# Substitutions in a minibinder against a lasso peptide biosynthesis B2 protein

The target, a lasso peptide biosynthesis B2 protein from Thermoactinomycetaceae: MGKFCSFLLSYWYLIYFYIEVRRKGLPAVVNIMKGKGQRKKRRWISEPFIVSGYQLACKMHFLNVECLERSLALYQLLSINSYESRFCIGIRYKPFLSHAWVESKIKTIDESDNRNKFHVFLTLPVEGVEDVEYRLSSNSI

The starting binder, a helical protein of 85 residues: MEYIEYLLEKIERFAKLIIRLLKNGKFDEDVLLDAAEALFYFAQAVAKALDNGEDDDEELSKNPAIQKEMEKADKFDEKMEKAEQ

In silico complex, binder last:
Amino acid sequence: MGKFCSFLLSYWYLIYFYIEVRRKGLPAVVNIMKGKGQRKKRRWISEPFIVSGYQLACKMHFLNVECLERSLALYQLLSINSYESRFCIGIRYKPFLSHAWVESKIKTIDESDNRNKFHVFLTLPVEGVEDVEYRLSSNSI
Amino acid sequence: MEYIEYLLEKIERFAKLIIRLLKNGKFDEDVLLDAAEALFYFAQAVAKALDNGEDDDEELSKNPAIQKEMEKADKFDEKMEKAEQ
């Protein structure tokens, strides 16, 4: 069933990114994601099942998974099912915090509101220098 | 407090590095991602230290996750300094 497959795949990605970011670092993980992004032309799992399976996996996960790993898992899940999305990392100074999130047309998982709270310093796909420089240099208070 | 200021210095350095790499146009994406990863974890460490309120710099400096990222950042800084000569 698609719901069960989405949950299992989400659960696997949470474990995978939890371990592999710690072991190999972000660059190695992103390179692997780019290889699997070649399946963008198909939608194996429909939108409602992606959302419900991912949210359930996050709720039931026993690992201390951070926002970075959760967001990478969601970004990968959306990408292999040909849903457009953007992975973002940002920082804010008051209160001081860094955060990772995913921006998507799927409103139930979209966190693009975070652009109002954080200064984005990285996106996947990588954005042009003018957008990042403007955000980092001009959004400081 | 001294270690938090050290982490803030690293944060500023990597933020400037990210800007410089993107301006270069011929940046190594792996380098950009390493810098972003370091910035993310250093900021997380500072946020956690400030949120706890009672932790001192020694407890923060002993955090295994921060130590790993600091080691990677130190080796990475050395590589970047050579590449930008």

The site is largely hydrophobic, spanning the target's helical L26, P27 and L68, strand residues I89, S98, F121 and L122, and loop residues F96 and V126. Binder helix 2 lies across it, flanked by helix 1. All structures and changes in binding here are computed, not measured.

Each mutant is built on the running best and compared with it. Substitutions always refer to the binder.

## Around target F121 and the neighboring strands

Binder L32 rests against target L122 and V126, while K72, in helix 4, only grazes target G25. What follows from L32→I with K72→E?

Result: The mutant ranks far lower, with no reliable placement on the target. Branching close to the backbone or the charge reversal could be responsible. The starting design remains the running best.

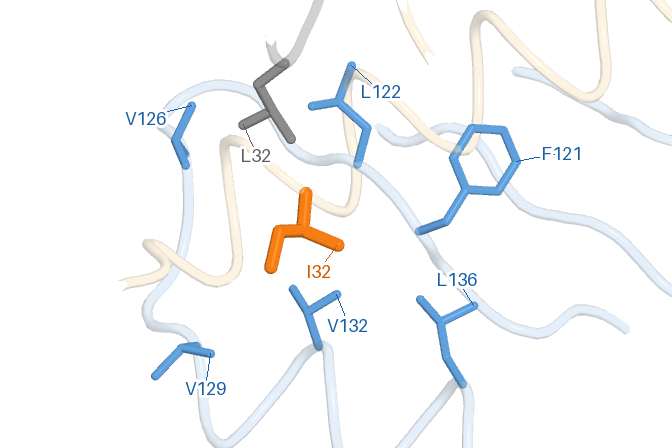
L32→I laid onto the earlier pose near target L122 and V126, with the old side chain gray, the new one orange and target residues blue. Here and below, any dashes link polar atoms that lie close in one sampled model; only those that persist from model to model count as bonds in the text.

Binder F40 sits among target C67, L68, I89, S98 and H99, with a backbone hydrogen bond to S98. How does F40→H fare?

Result: It is predicted to be strongly deleterious and is dropped. No dependable pose emerges. In this sequence, a smaller, more polar ring may not make up for the phenylalanine's packing.

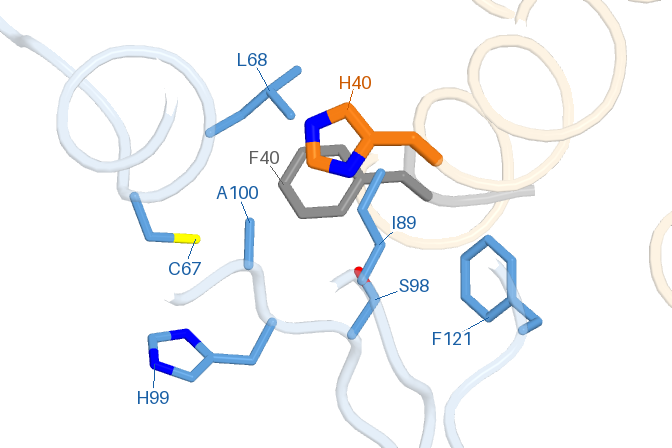
F40→H laid onto the earlier pose among target C67, L68, I89, S98 and H99.

Binder L22 contacts target V129 and V132, E29 pairs with target K34 and touches V126, and L39 lies on target F121. What happens with L22→M, E29→D and L39→A?

Result: Together they are expected to hurt badly, leaving the pose uncertain, and none is kept. Aspartate shortens the reach toward K34 and alanine offers F121 less surface, but the effects cannot be separated.

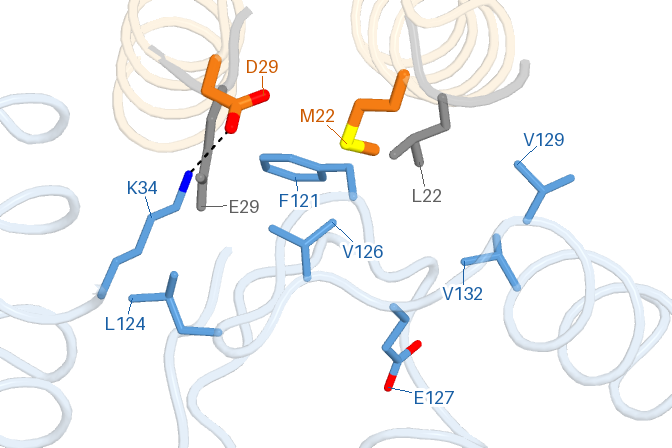
L22→M and E29→D, with target K34, F121, V126, V129 and V132.

## Target F96 and the margins of the site

In helix 2, binder V46 touches target F96, and K48 has no consistent partner. What do V46→I and K48→R do?

Result: The modelled interface improves, and this mutant becomes the running best. I46 stays on F96, now joined by binder A47. R48 forms a salt bridge with target E66, which also gains a hydrogen bond from binder Q44, while A43 leaves target I91 and S98. A larger hydrophobic group and a well-placed positive charge may both contribute.

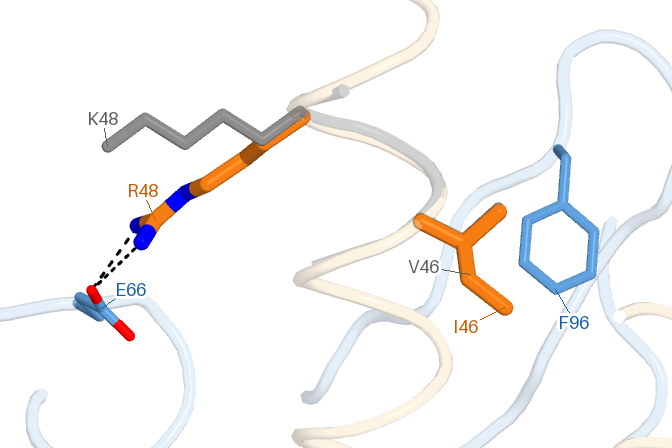
V46→I and K48→R beside target F96 and E66.

Binder K23, in helix 1, now forms salt bridges with target D131 and E133, and I46 meets F96. How do K23→E and I46→M compare?

Result: This pair ranks lower and is set aside. E23 has no lasting contact, as might be expected of an acid facing acids. M46 still reaches F96, but binder L8 and A47 lose it, although A43 regains target I91 and S98. Either substitution could account for the decline.

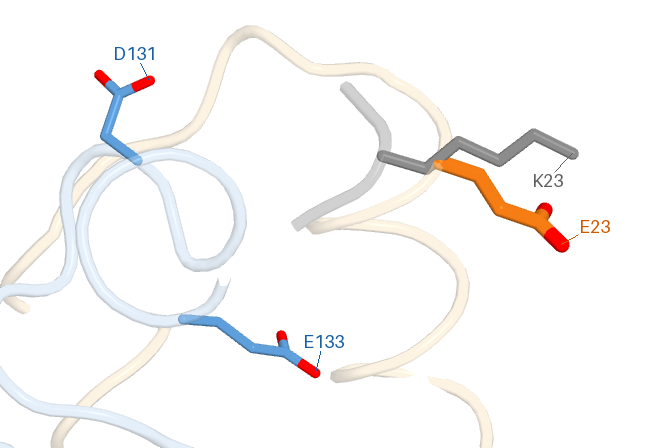
K23→E near target D131 and E133.

Binder L22, also in helix 1, leans on target V129. What is the effect of L22→K?

Result: The substitution is predicted to be beneficial and joins I46 and R48 in the running best. K22 trades the V129 contact for a hydrogen bond to the backbone of target F121. Lysine's long, flexible chain probably lets its amine reach a polar group that leucine cannot use.

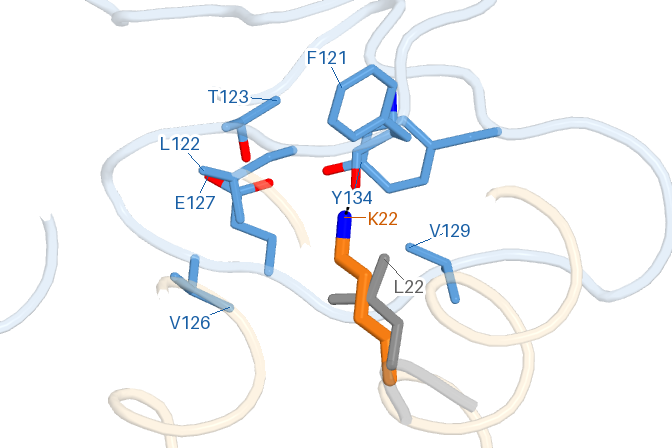
L22→K, with target F121, L122, T123 and V129.

Binder I46 lies against the ring of target F96. How does I46→G change things?

Result: It is expected to hurt, so isoleucine stays. G46 scarcely reaches F96, and binder L8 loses that ring too. New contacts from binder F27, L32 and A43 to target V126, L122 and I91, respectively, evidently do not compensate. Glycine removes hydrophobic surface and may also destabilize the helix.

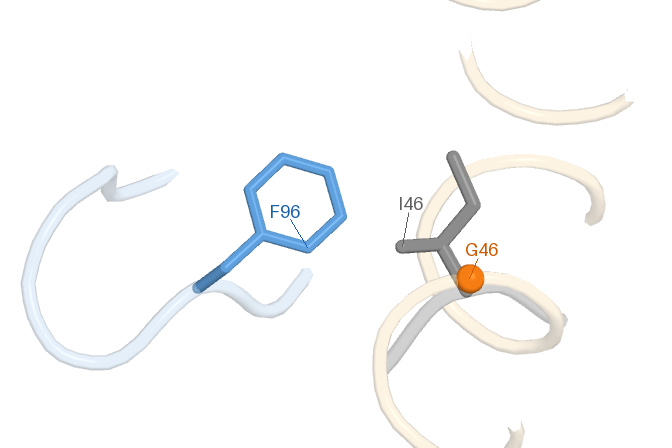
I46→G next to target F96.

## Along binder helix 2

Binder L32 now only brushes target L122 and V126. L33 contacts target L26, P27, V30 and L122, and A43 touches F96. What comes of L32→Y, L33→I and A43→H?

Result: The modelled interface deteriorates sharply, and the mutant is discarded. Y32 settles on L122 and V126 and hydrogen-bonds to the target's F121 backbone. H43 contacts target I91, F96, L97 and S98, and hydrogen-bonds to the R92 and L97 backbone. However, I33 loses L122, binder F40 loses target C67, and binder Q44 loses its backbone bond to S98. The bulkier residues may disturb how the helix sits, despite their added contacts.

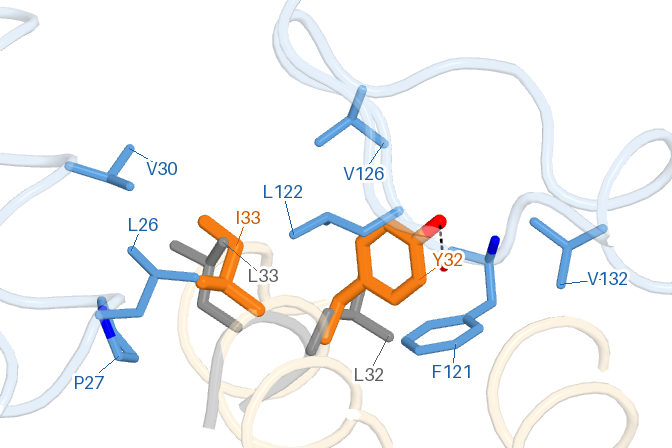
L33→I and L32→Y, with target L26, P27, V30, L122 and V126.

Binder A47 also touches target F96. What does A47→F do?

Result: The mutant ranks lower, and alanine is retained. F47 contacts both F96 and target L97, so the contacts alone do not explain the outcome. A large ring may be awkward to accommodate here.

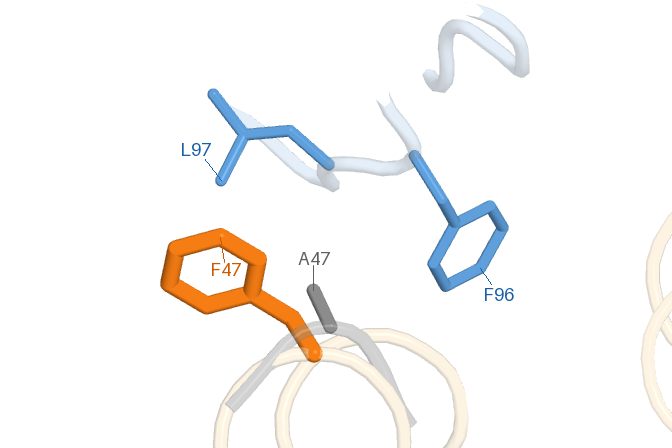
A47→F beside target F96 and L97.

Binder E37 lies against target G25 and L26 and hydrogen-bonds to the L26 backbone, while R48 pairs with target E66. What about E37→R with R48→N?

Result: The combination is predicted to be highly deleterious, gives no trustworthy pose and is not kept. Arginine cannot accept a backbone hydrogen bond as glutamate can, and asparagine cannot form a salt bridge. Either loss might matter.

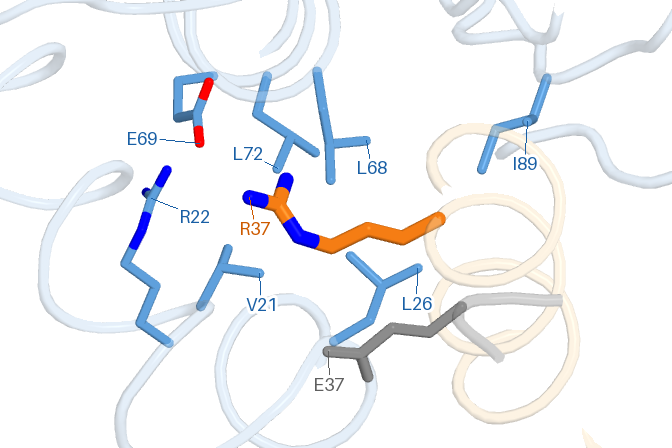
E37→R laid onto the earlier pose near target V21, R22, L26 and L68.

Binder L39 sits against target F121. How does L39→M fare?

Result: It is expected to hurt greatly, so leucine remains. M39 still touches F121, and binder F27, L32 and A43 gain contacts with target V126, L122 and S98, respectively. These contacts do not explain the drop. Leucine's branched shape may simply fit better than a flexible, linear chain.

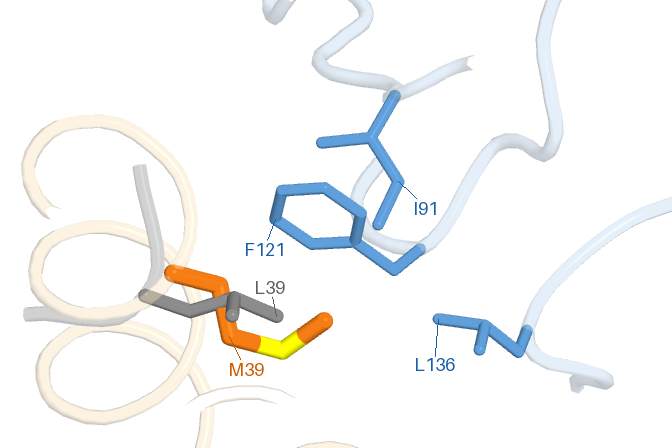
L39→M among target I91, F121 and L136.

Binder I19, in helix 1, grazes target D131. E37 holds onto target G25 and L26, and Q44 hydrogen-bonds to target E66 and, through the backbone, S98. What follows from I19→F, E37→P and Q44→F?

Result: This mutant ranks much lower and is dropped. F19 reaches target V129, V132 and L136. P37 touches L26 without the hydrogen bond, F44 does the same at E66 while keeping the S98 bond, and binder D30 leaves target P27. Lost hydrogen bonds and a helix-distorting proline are plausible causes, though neither is isolated.

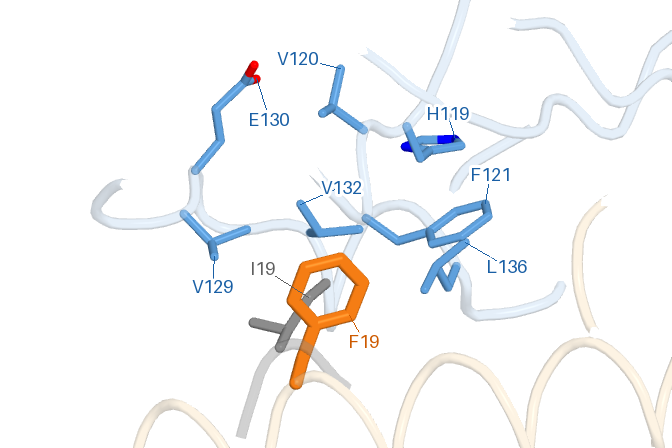
I19→F, with target F121, V129, V132 and L136.

Binder D30 touches target P27 and hydrogen-bonds to N31. L33 contacts target L26, P27, V30 and L122, and F40 sits among target C67, L68, I89, S98 and H99. What happens with D30→M, L33→I and F40→H?

Result: The modelled interface improves, and all three enter the running best. M30 keeps P27 but loses N31. I33 exchanges L122 for target L124 and V126. H40 retains I89 and S98 and hydrogen-bonds to S98, while binder Q44 loses its backbone bond there and L39 gains target I91.

F40→H alone ranked far lower in the starting design, and L33→I appeared in another poorly ranked mutant. Their value probably depends on the surrounding sequence, and no single substitution can take the credit.

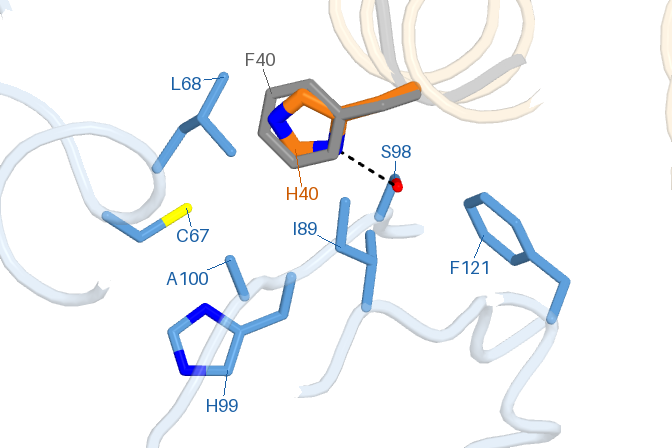
F40→H among target C67, L68, I89, S98 and H99.

## Target E66, the F96 loop and the binder's outer helices

Binder Q44 hydrogen-bonds to target E66, whereas N52 in helix 2 and L60 in helix 3 make no regular target contact. What do Q44→K, N52→K and L60→I do?

Result: They are expected to hurt severely, and the running best stands. Lysine near E66 looks complementary, but without a reliable pose no such pairing can be assessed. Crowding positive charges around binder R48, or altering the binder's own packing, could be unfavorable.

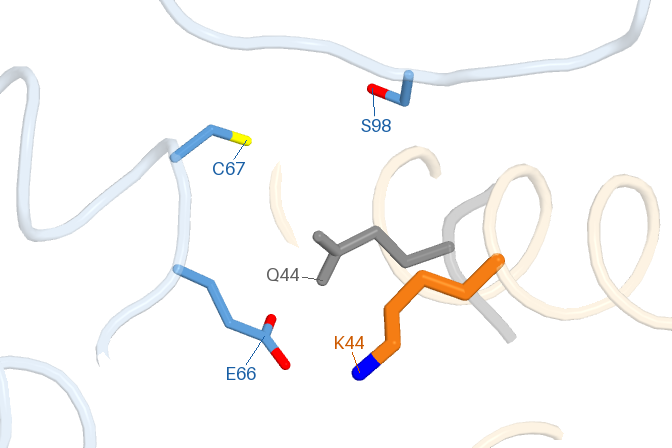
Q44→K laid onto the earlier pose near target E66, C67 and S98.

Binder L8 and I11 in helix 1, and A43 in helix 2, all meet target F96. How do L8→F, I11→T and A43→M fare?

Result: The mutant ranks far lower, cannot be placed with confidence and is rejected. Enlarging two side chains while making another smaller and more polar may spoil the fit around F96.

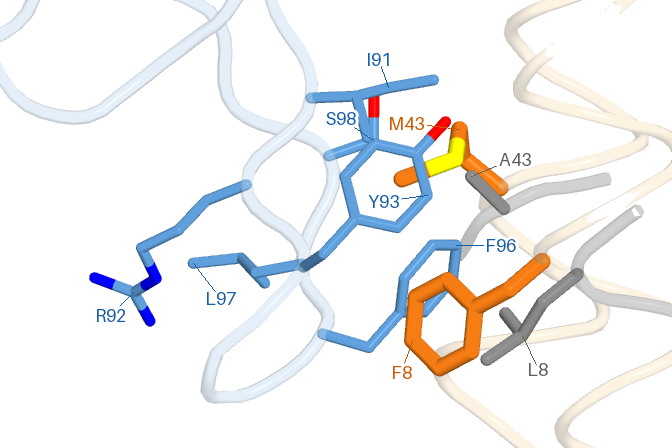
A43→M and L8→F laid onto the earlier pose near target I91, Y93, F96 and L97.

Neither binder S61 in helix 3 nor M70 in helix 4 contacts the target consistently. What is the effect of S61→E with M70→Q?

Result: The modelled interface deteriorates markedly, and neither is kept. E61 still lacks a partner and Q70 just grazes target L97, but the pose shifts: binder I33 loses target V126, and L39 loses target I91. These positions may support the interface indirectly, through the binder's fold.

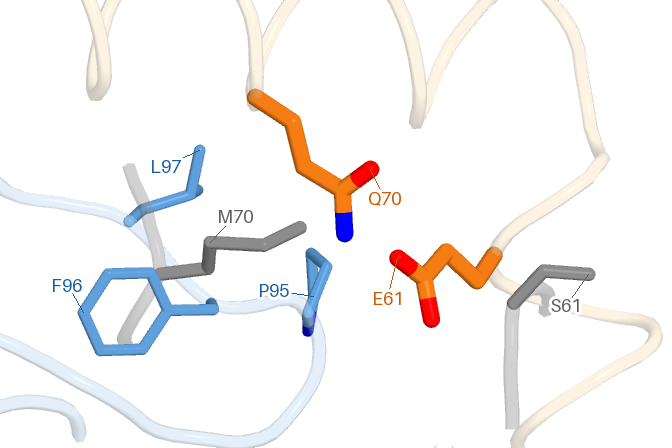
M70→Q and S61→E with target P95, F96 and L97, the old binder laid onto the new pose.

## The assembled interface

The overall best design carries L22→K, D30→M, L33→I, F40→H, V46→I and K48→R. It ranks far higher than the start, with a confidently predicted interface.

Its sequence: MEYIEYLLEKIERFAKLIIRLKKNGKFDEMVLIDAAEALHYFAQAIARALDNGEDDDEELSKNPAIQKEMEKADKFDEKMEKAEQ

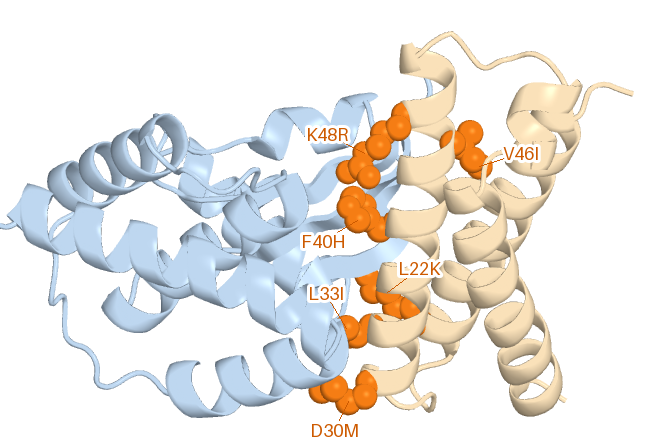
The final complex, with the target pale blue, the binder pale orange and side chains that differ from the start as orange spheres.

## What this target wants from a binder

The predictions favor closely fitted hydrophobic side chains along helix 2. Binder M30 and I33 cover the region around target P27, while A36 and L39 meet target F121, with leucine clearly preferred to methionine at 39. Target F96 is best served by binder L8, I11 and I46, alongside small alanines at 43 and 47.

Polar partners complete the favored interface: binder E29 for target K34, E37 for the target L26 backbone, and Q44 and R48 for target E66. Binder H40 bonds to target S98, but is favored only in a background that includes M30 and I33. Lysine is preferred to leucine at binder position 22, although its backbone hydrogen bond is not among the final model's steady contacts.

The predictions argue against glycine at binder position 46 and phenylalanine at 47. Less directly, since these came in combinations, they discourage bulk at 43, an acid at 23 and replacing E37. Extra contacts do not guarantee a higher rank, and positions away from the target are not necessarily free to change.